Swaps in a nanobody against a STAS domain protein

The target is a STAS domain-containing protein from Candidatus Falkowbacteria. Its site is a mostly helical surface that mixes nonpolar, polar and charged side chains. All structures and outcomes here come from a prediction model, so real binding may differ.

Target sequence: MIKLSRKEIDMHSIPMEERGDIVILRLDGPLDPAHANALQHYLAILLTAGWKKVIIDMNEVSAILSYGCGTLTHLIKEAKQNGMQMKFFGFQPEPKAVLERNNIDKILPCYATEEEAIASFSS

Starting nanobody: QVQLQESGGGLVQAGGSLRLSCAASGSSGIPNVMGWYRQAPGKLRELVAAIFSDGFALYADSVKGRFTISRDNAKNTVYLQMNSLKAEDTAVYYCNALLRRGGKWQAYWGQGTQVTVSS

Numbering is sequential along each chain, not by an antibody scheme. At the start, the binder's CDR2 loop sets Phe52 against target His41, Ala44 and Ile45. In CDR3, Arg100 forms a salt bridge with target Glu78, and Trp105 lies on target Ala44, Leu47 and Glu78.

In design 1, the predicted effect of F52L+G55M+W105L on binding, judged against the start, is a large reduction. The binder has no reliable placement. Its Gly55 has no steady contact to lose, so removing the aromatic rings at 52 and 105 is the likelier cause, though no swap is isolated.

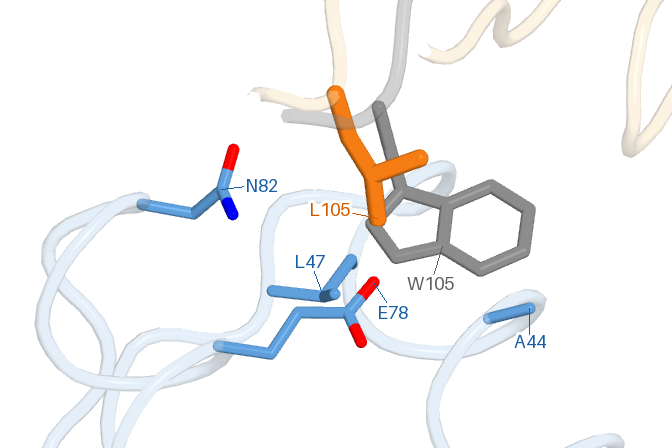
W105L beside target Ala44, Leu47, Glu78 and Asn82, with the old side chain gray, the new one orange and target residues blue. Dashes in these pictures mark polar contacts in a single prediction; the description keeps to bonds found in a majority of the models.

When G29F+K104S is introduced in design 2, the modelled complex is far weaker. Beforehand, binder Gly29 has no steady partner and Lys104 only grazes target Gln81 and Asn82. Afterward there is no dependable pose, which such sparse contacts do not explain.

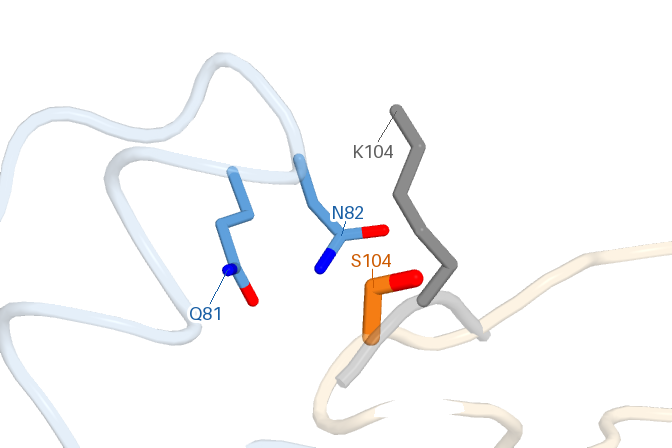
K104S beside target Gln81 and Asn82.

Design 3 puts F52E+F56Y+G103N in the binder: likely a far poorer binder than the start, with no settled pose. Glutamate brings charge to the nonpolar target Ala44 and Ile45, and asparagine may distort the backbone through which binder Gly103 hydrogen-bonds to target Asn82. The share of F56Y, a ring originally on target His12 and His41, is unknown.

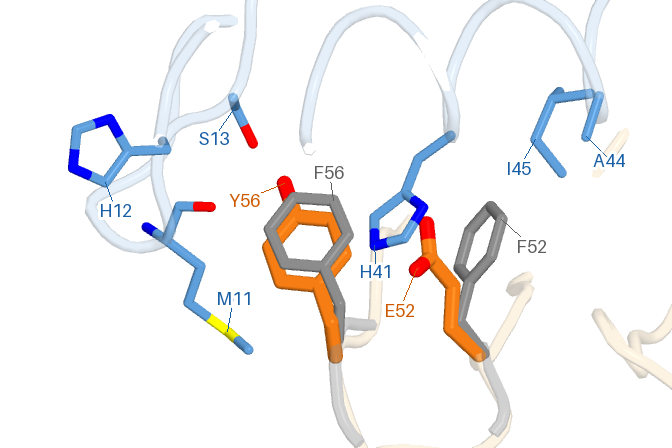
F56Y and F52E laid onto the earlier pose, near target His12, His41, Ala44 and Ile45.

Looking at W105Y in design 4, the predicted verdict on binding is favorable. Like tryptophan, tyrosine rests on target Ala44, Leu47 and Glu78, hydrogen-bonds to Glu78 and makes a backbone hydrogen bond to Asn82. The smaller ring may fit more comfortably, although the unchanged contacts leave the gain unexplained. This becomes the best design so far.

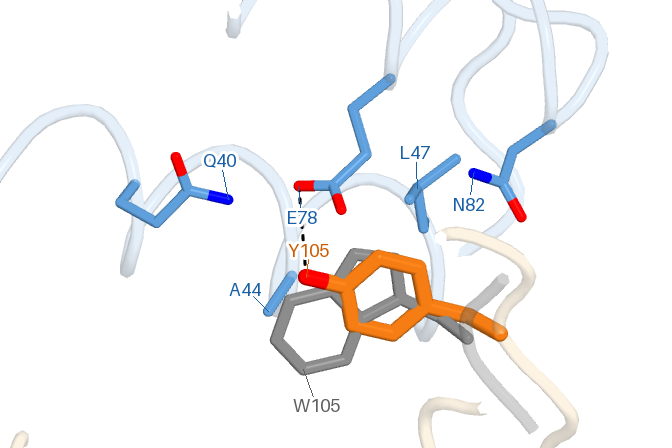
W105Y among target Gln40, Ala44, Leu47, Glu78 and Asn82.

Computed binding with L58I+K104I, design 5, worsens. In CDR2, Ile58 keeps leucine's contact with target Ile45 and adds Ile9 and Met11. In CDR3, Ile104 still touches target Gln81 but loses lysine's hydrogen bond to its backbone, which may outweigh the extra packing here. Neither swap is kept.

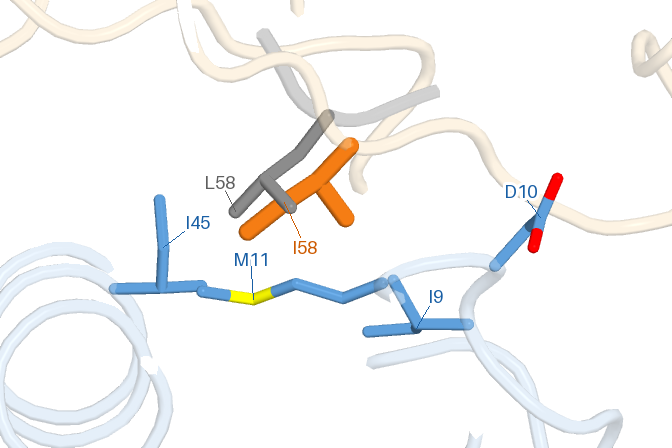
L58I near target Ile9, Asp10, Met11 and Ile45.

For design 6, F56Y+L98A is predicted to be roughly binding-neutral. Binder Tyr56 adds target Ala38 to its His41 contact, while the shortened CDR3 residue 98 moves from target Ala44 to Thr48. The pose shifts, with gains and losses elsewhere that seem to cancel. Design 4 stays the best design so far.

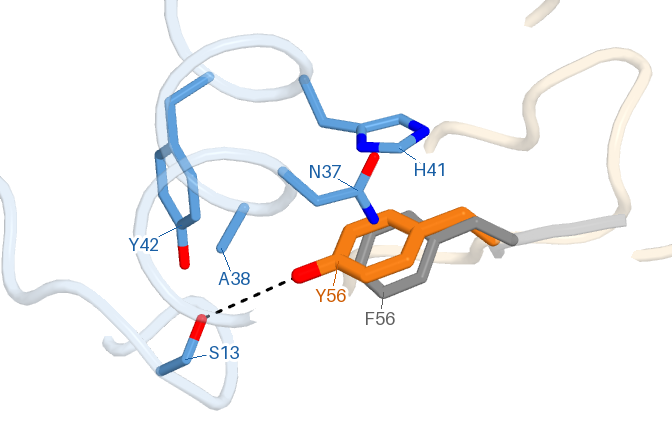
F56Y near target Asn37, Ala38, His41 and Tyr42.

In design 7, the expected effect of F52M+R100Y on binding is a large reduction. Binder Met52 keeps target His41 and Ile45 but loses Ala44, and Tyr100 gives up the salt bridge to target Glu78 without finding another partner. The pose shifts too, and either swap could be responsible.

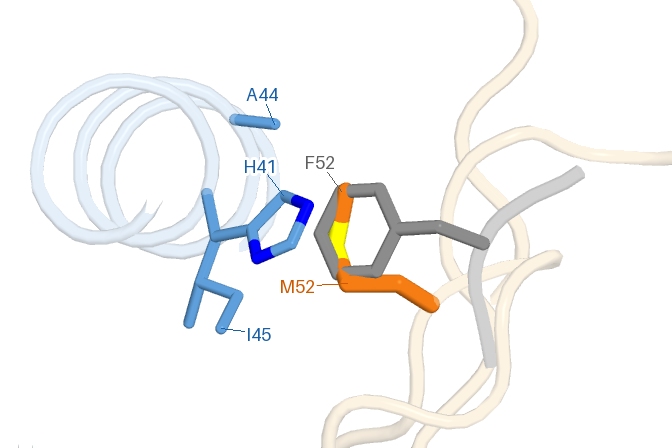
F52M beside target His41, Ala44 and Ile45.

When L58I+G102N+Y105S is introduced in design 8, the predicted complex is far weaker and its arrangement uncertain. Binder Gly102 only brushes target Gln81, whereas Tyr105 covers target Ala44, Leu47 and Glu78. Serine is too small to do the same, making it a plausible but unproven cause.

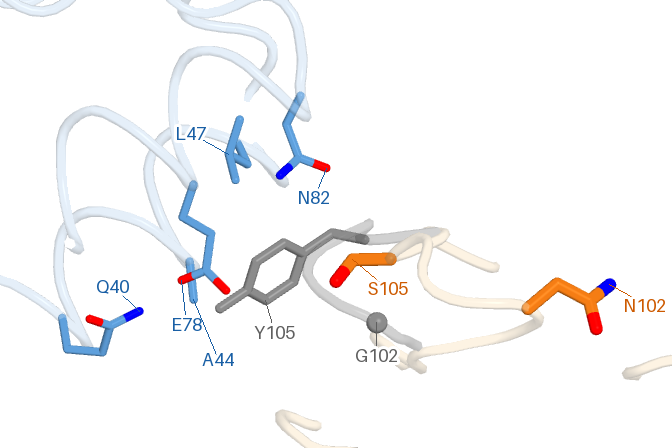
Y105S and G102N laid onto the earlier pose, near target Ala44, Leu47, Glu78 and Asn82.

Design 9 puts F52R+Y105V in the binder: likely a poorer binder than the best design so far. The nanobody docks differently, with Arg52 on target Ala49 and Val105 on target Met16. Without the two rings, it apparently loses its hold on the helix around target Ala44.

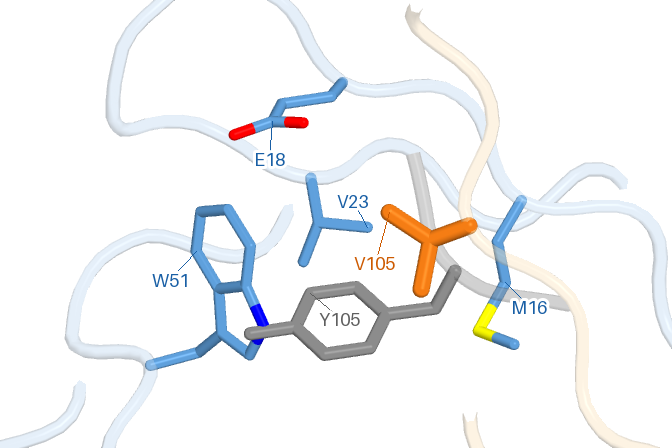
Y105V with the old binder laid onto the new pose, near target Met16, Glu18, Val23 and Trp51.

Looking at L58Q+Y105G in design 10, the computed verdict is strongly unfavorable, and no trustworthy pose emerges. Glutamine puts a polar group where leucine meets target Ile45, and glycine removes the ring at binder position 105 entirely. Both plausibly cost nonpolar packing.

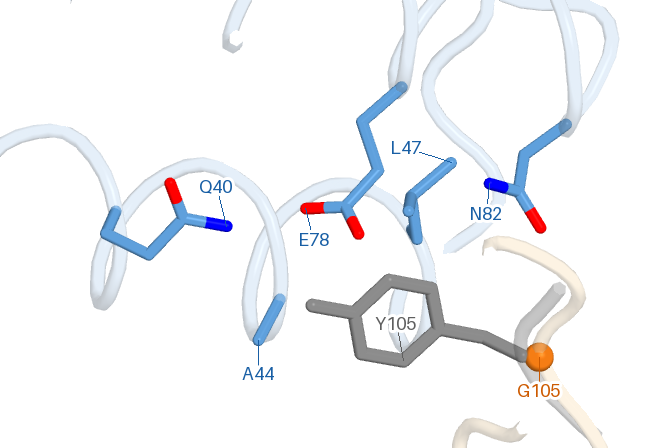
Y105G laid onto the earlier pose, near target Ala44, Leu47, Glu78 and Asn82.

Predicted binding with F56Y+L98A+K104I, design 11, improves. Binder Tyr56 adds target Ile9 to His41, Ala98 trades target Ala44 for Thr48, and Ile104 stays on target Gln81 without lysine's hydrogen bond. In the shifted pose, binder Leu47 and Ala50 reach target Ile45, while framework contacts with target Ile2 are lost. Only K104I separates this from design 6, so it appears to help in this company, despite design 5. All three swaps carry forward.

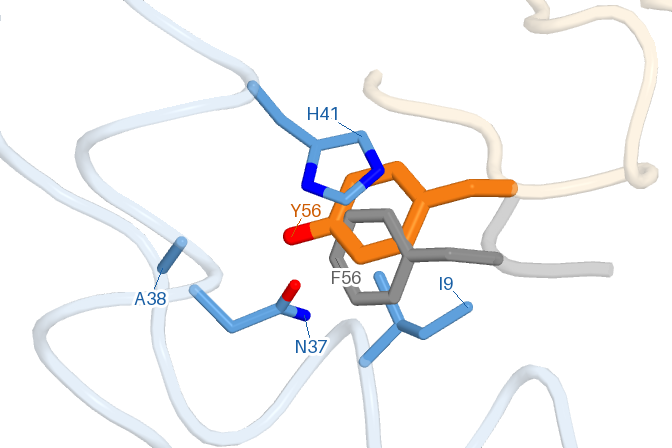
F56Y near target Ile9, Asn37, Ala38 and His41.

For design 12, P31F+L58I is expected to help binding. Position 31 in CDR1 has no steady contact before or after, while binder Ile58 adds target His41 to Tyr42 and Ile45. Isoleucine's branching may suit the shifted pose, but L58I also appears in poorer designs, and Phe31 could act indirectly. Both swaps are kept.

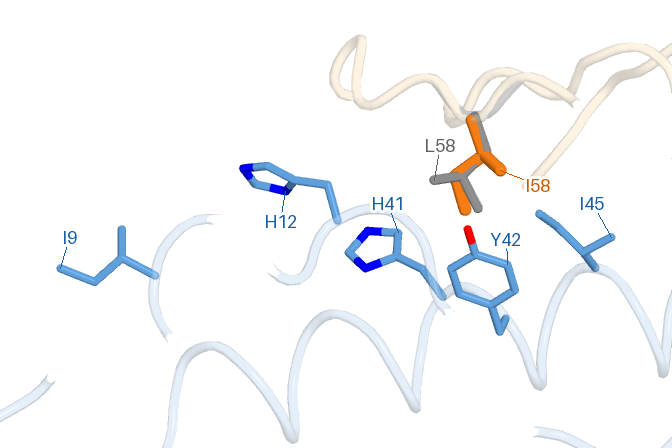
L58I near target Ile9, His12, His41, Tyr42 and Ile45.

In design 13, the modelled effect of S53I on binding, judged against the best design so far, is about neutral. Neither side chain at this CDR2 position steadily touches the target. A hydrogen bond from binder Lys64 to target Ser13 disappears at little apparent cost, and the swap is dropped.

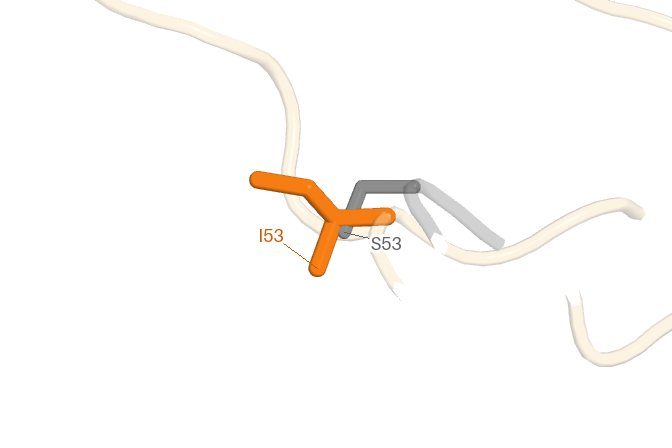
S53I, with no target residue close enough to draw.

When A97G+R100E is introduced in design 14, the computed complex is weaker. Binder residue 97 skims target Thr48 either way. Glu100, however, replaces the salt bridge with a negative charge close to target Glu78, so repulsion is the likely explanation.

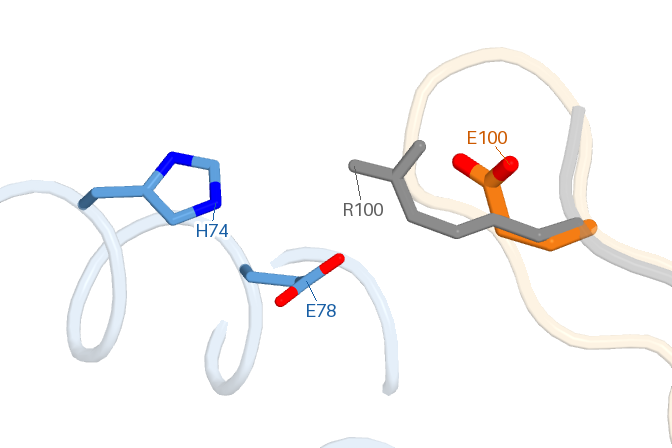
R100E beside target His74 and Glu78.

Design 15 puts F52M+R100G+A107F in the binder: likely a far poorer binder than the best design so far, with no reliable placement. The ring at 52 and the charge at 100 are both gone, as in design 7. Phenylalanine may also crowd the spot where binder Ala107 meets target Thr48.

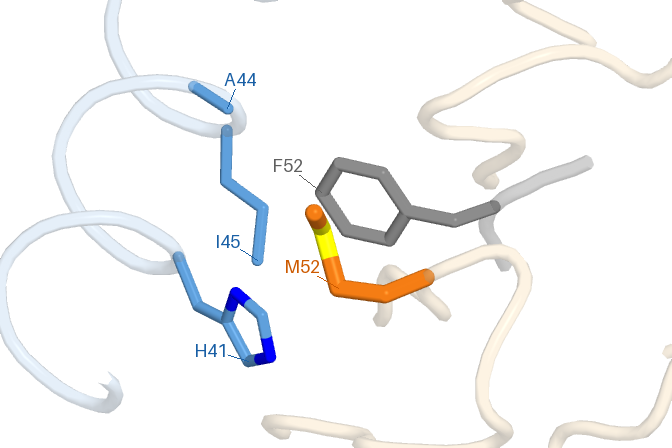
F52M near target His41, Ala44 and Ile45.

Looking at N32Y+A57L in design 16, the predicted verdict is favorable. CDR1 residue 32 only grazes target Ala44 before and after, and CDR2 residue 57 has no steady contact in either form. Binder Asp54 regains a hydrogen bond to target His41 seen at the start, suggesting an indirect effect on loop shape. Both swaps carry forward.

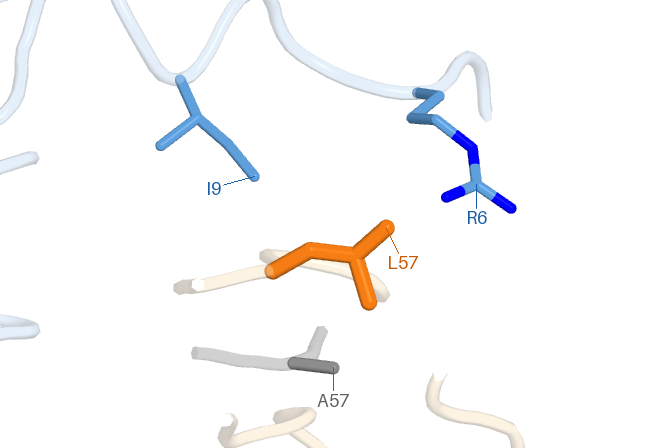
A57L near target Arg6 and Ile9.

Modelled binding with Y56D, design 17, worsens greatly. Binder Asp56 keeps touching target His41, adds Met11, and hydrogen-bonds to Asn37 and His41. Yet the pose shifts, and binder Val33, Tyr37 and Leu47 lose target Thr48, Ala49 and Met16, respectively. The new polar bonds apparently cannot repay the loss of the ring and that packing.

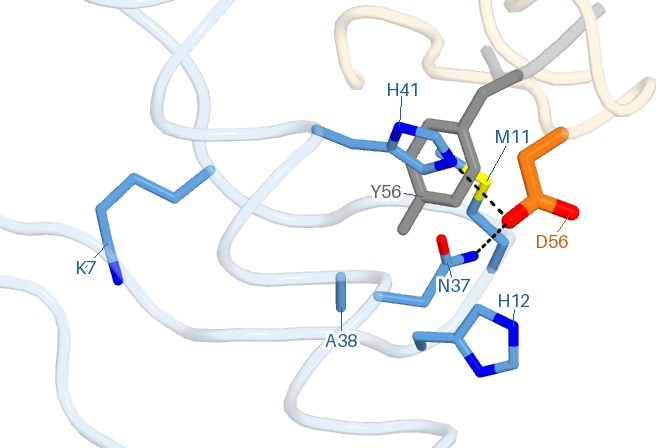
Y56D near target Met11, Asn37, Ala38 and His41.

The best design overall is design 16, predicted to bind far better than the start. It carries P31F+N32Y+F56Y+A57L+L58I+L98A+K104I+W105Y.

Final nanobody: QVQLQESGGGLVQAGGSLRLSCAASGSSGIFYVMGWYRQAPGKLRELVAAIFSDGYLIYADSVKGRFTISRDNAKNTVYLQMNSLKAEDTAVYYCNAALRRGGIYQAYWGQGTQVTVSS

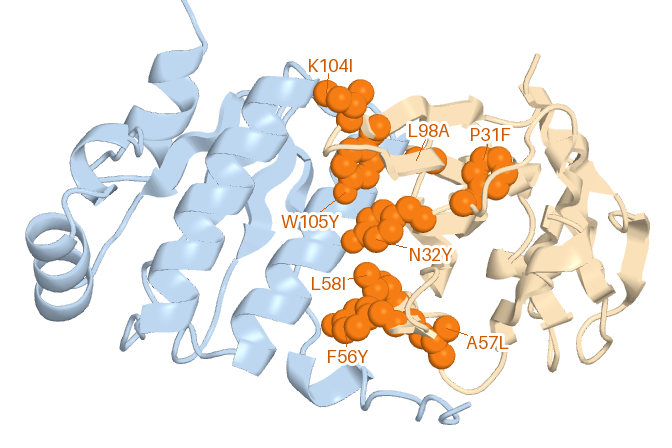
The final complex, with the target pale blue, the binder pale orange and side chains that differ from the start as orange spheres.

Against this target, the predictions favor aromatic and nonpolar cover for the helix spanning His41 to Ala49. Binder Phe52 lies on target His41, Ala44 and Ile45, supported by a ring at 56 and an aliphatic side chain at 58. Small binder residues Ala98 and Ala107 sit against target Thr48, and framework Tyr37 and Trp109 meet target Ala49. At binder position 105, tyrosine is preferred to tryptophan for bridging target Ala44, Leu47 and Glu78. The rest of CDR3 supplies a positive Arg100 opposite target Glu78, backbone hydrogen bonds from Gly102 and Gly103 to target Gln81 and Asn82, and Ile104 against target Gln81.

The predictions disfavor aspartate at binder position 56. They also disfavor every design that loses the ring at 52 or 105 or the arginine at 100, though those losses always come with other swaps. Isoleucine at 58 or 104 appears in both better and poorer designs, so each is best judged together with the swaps around it.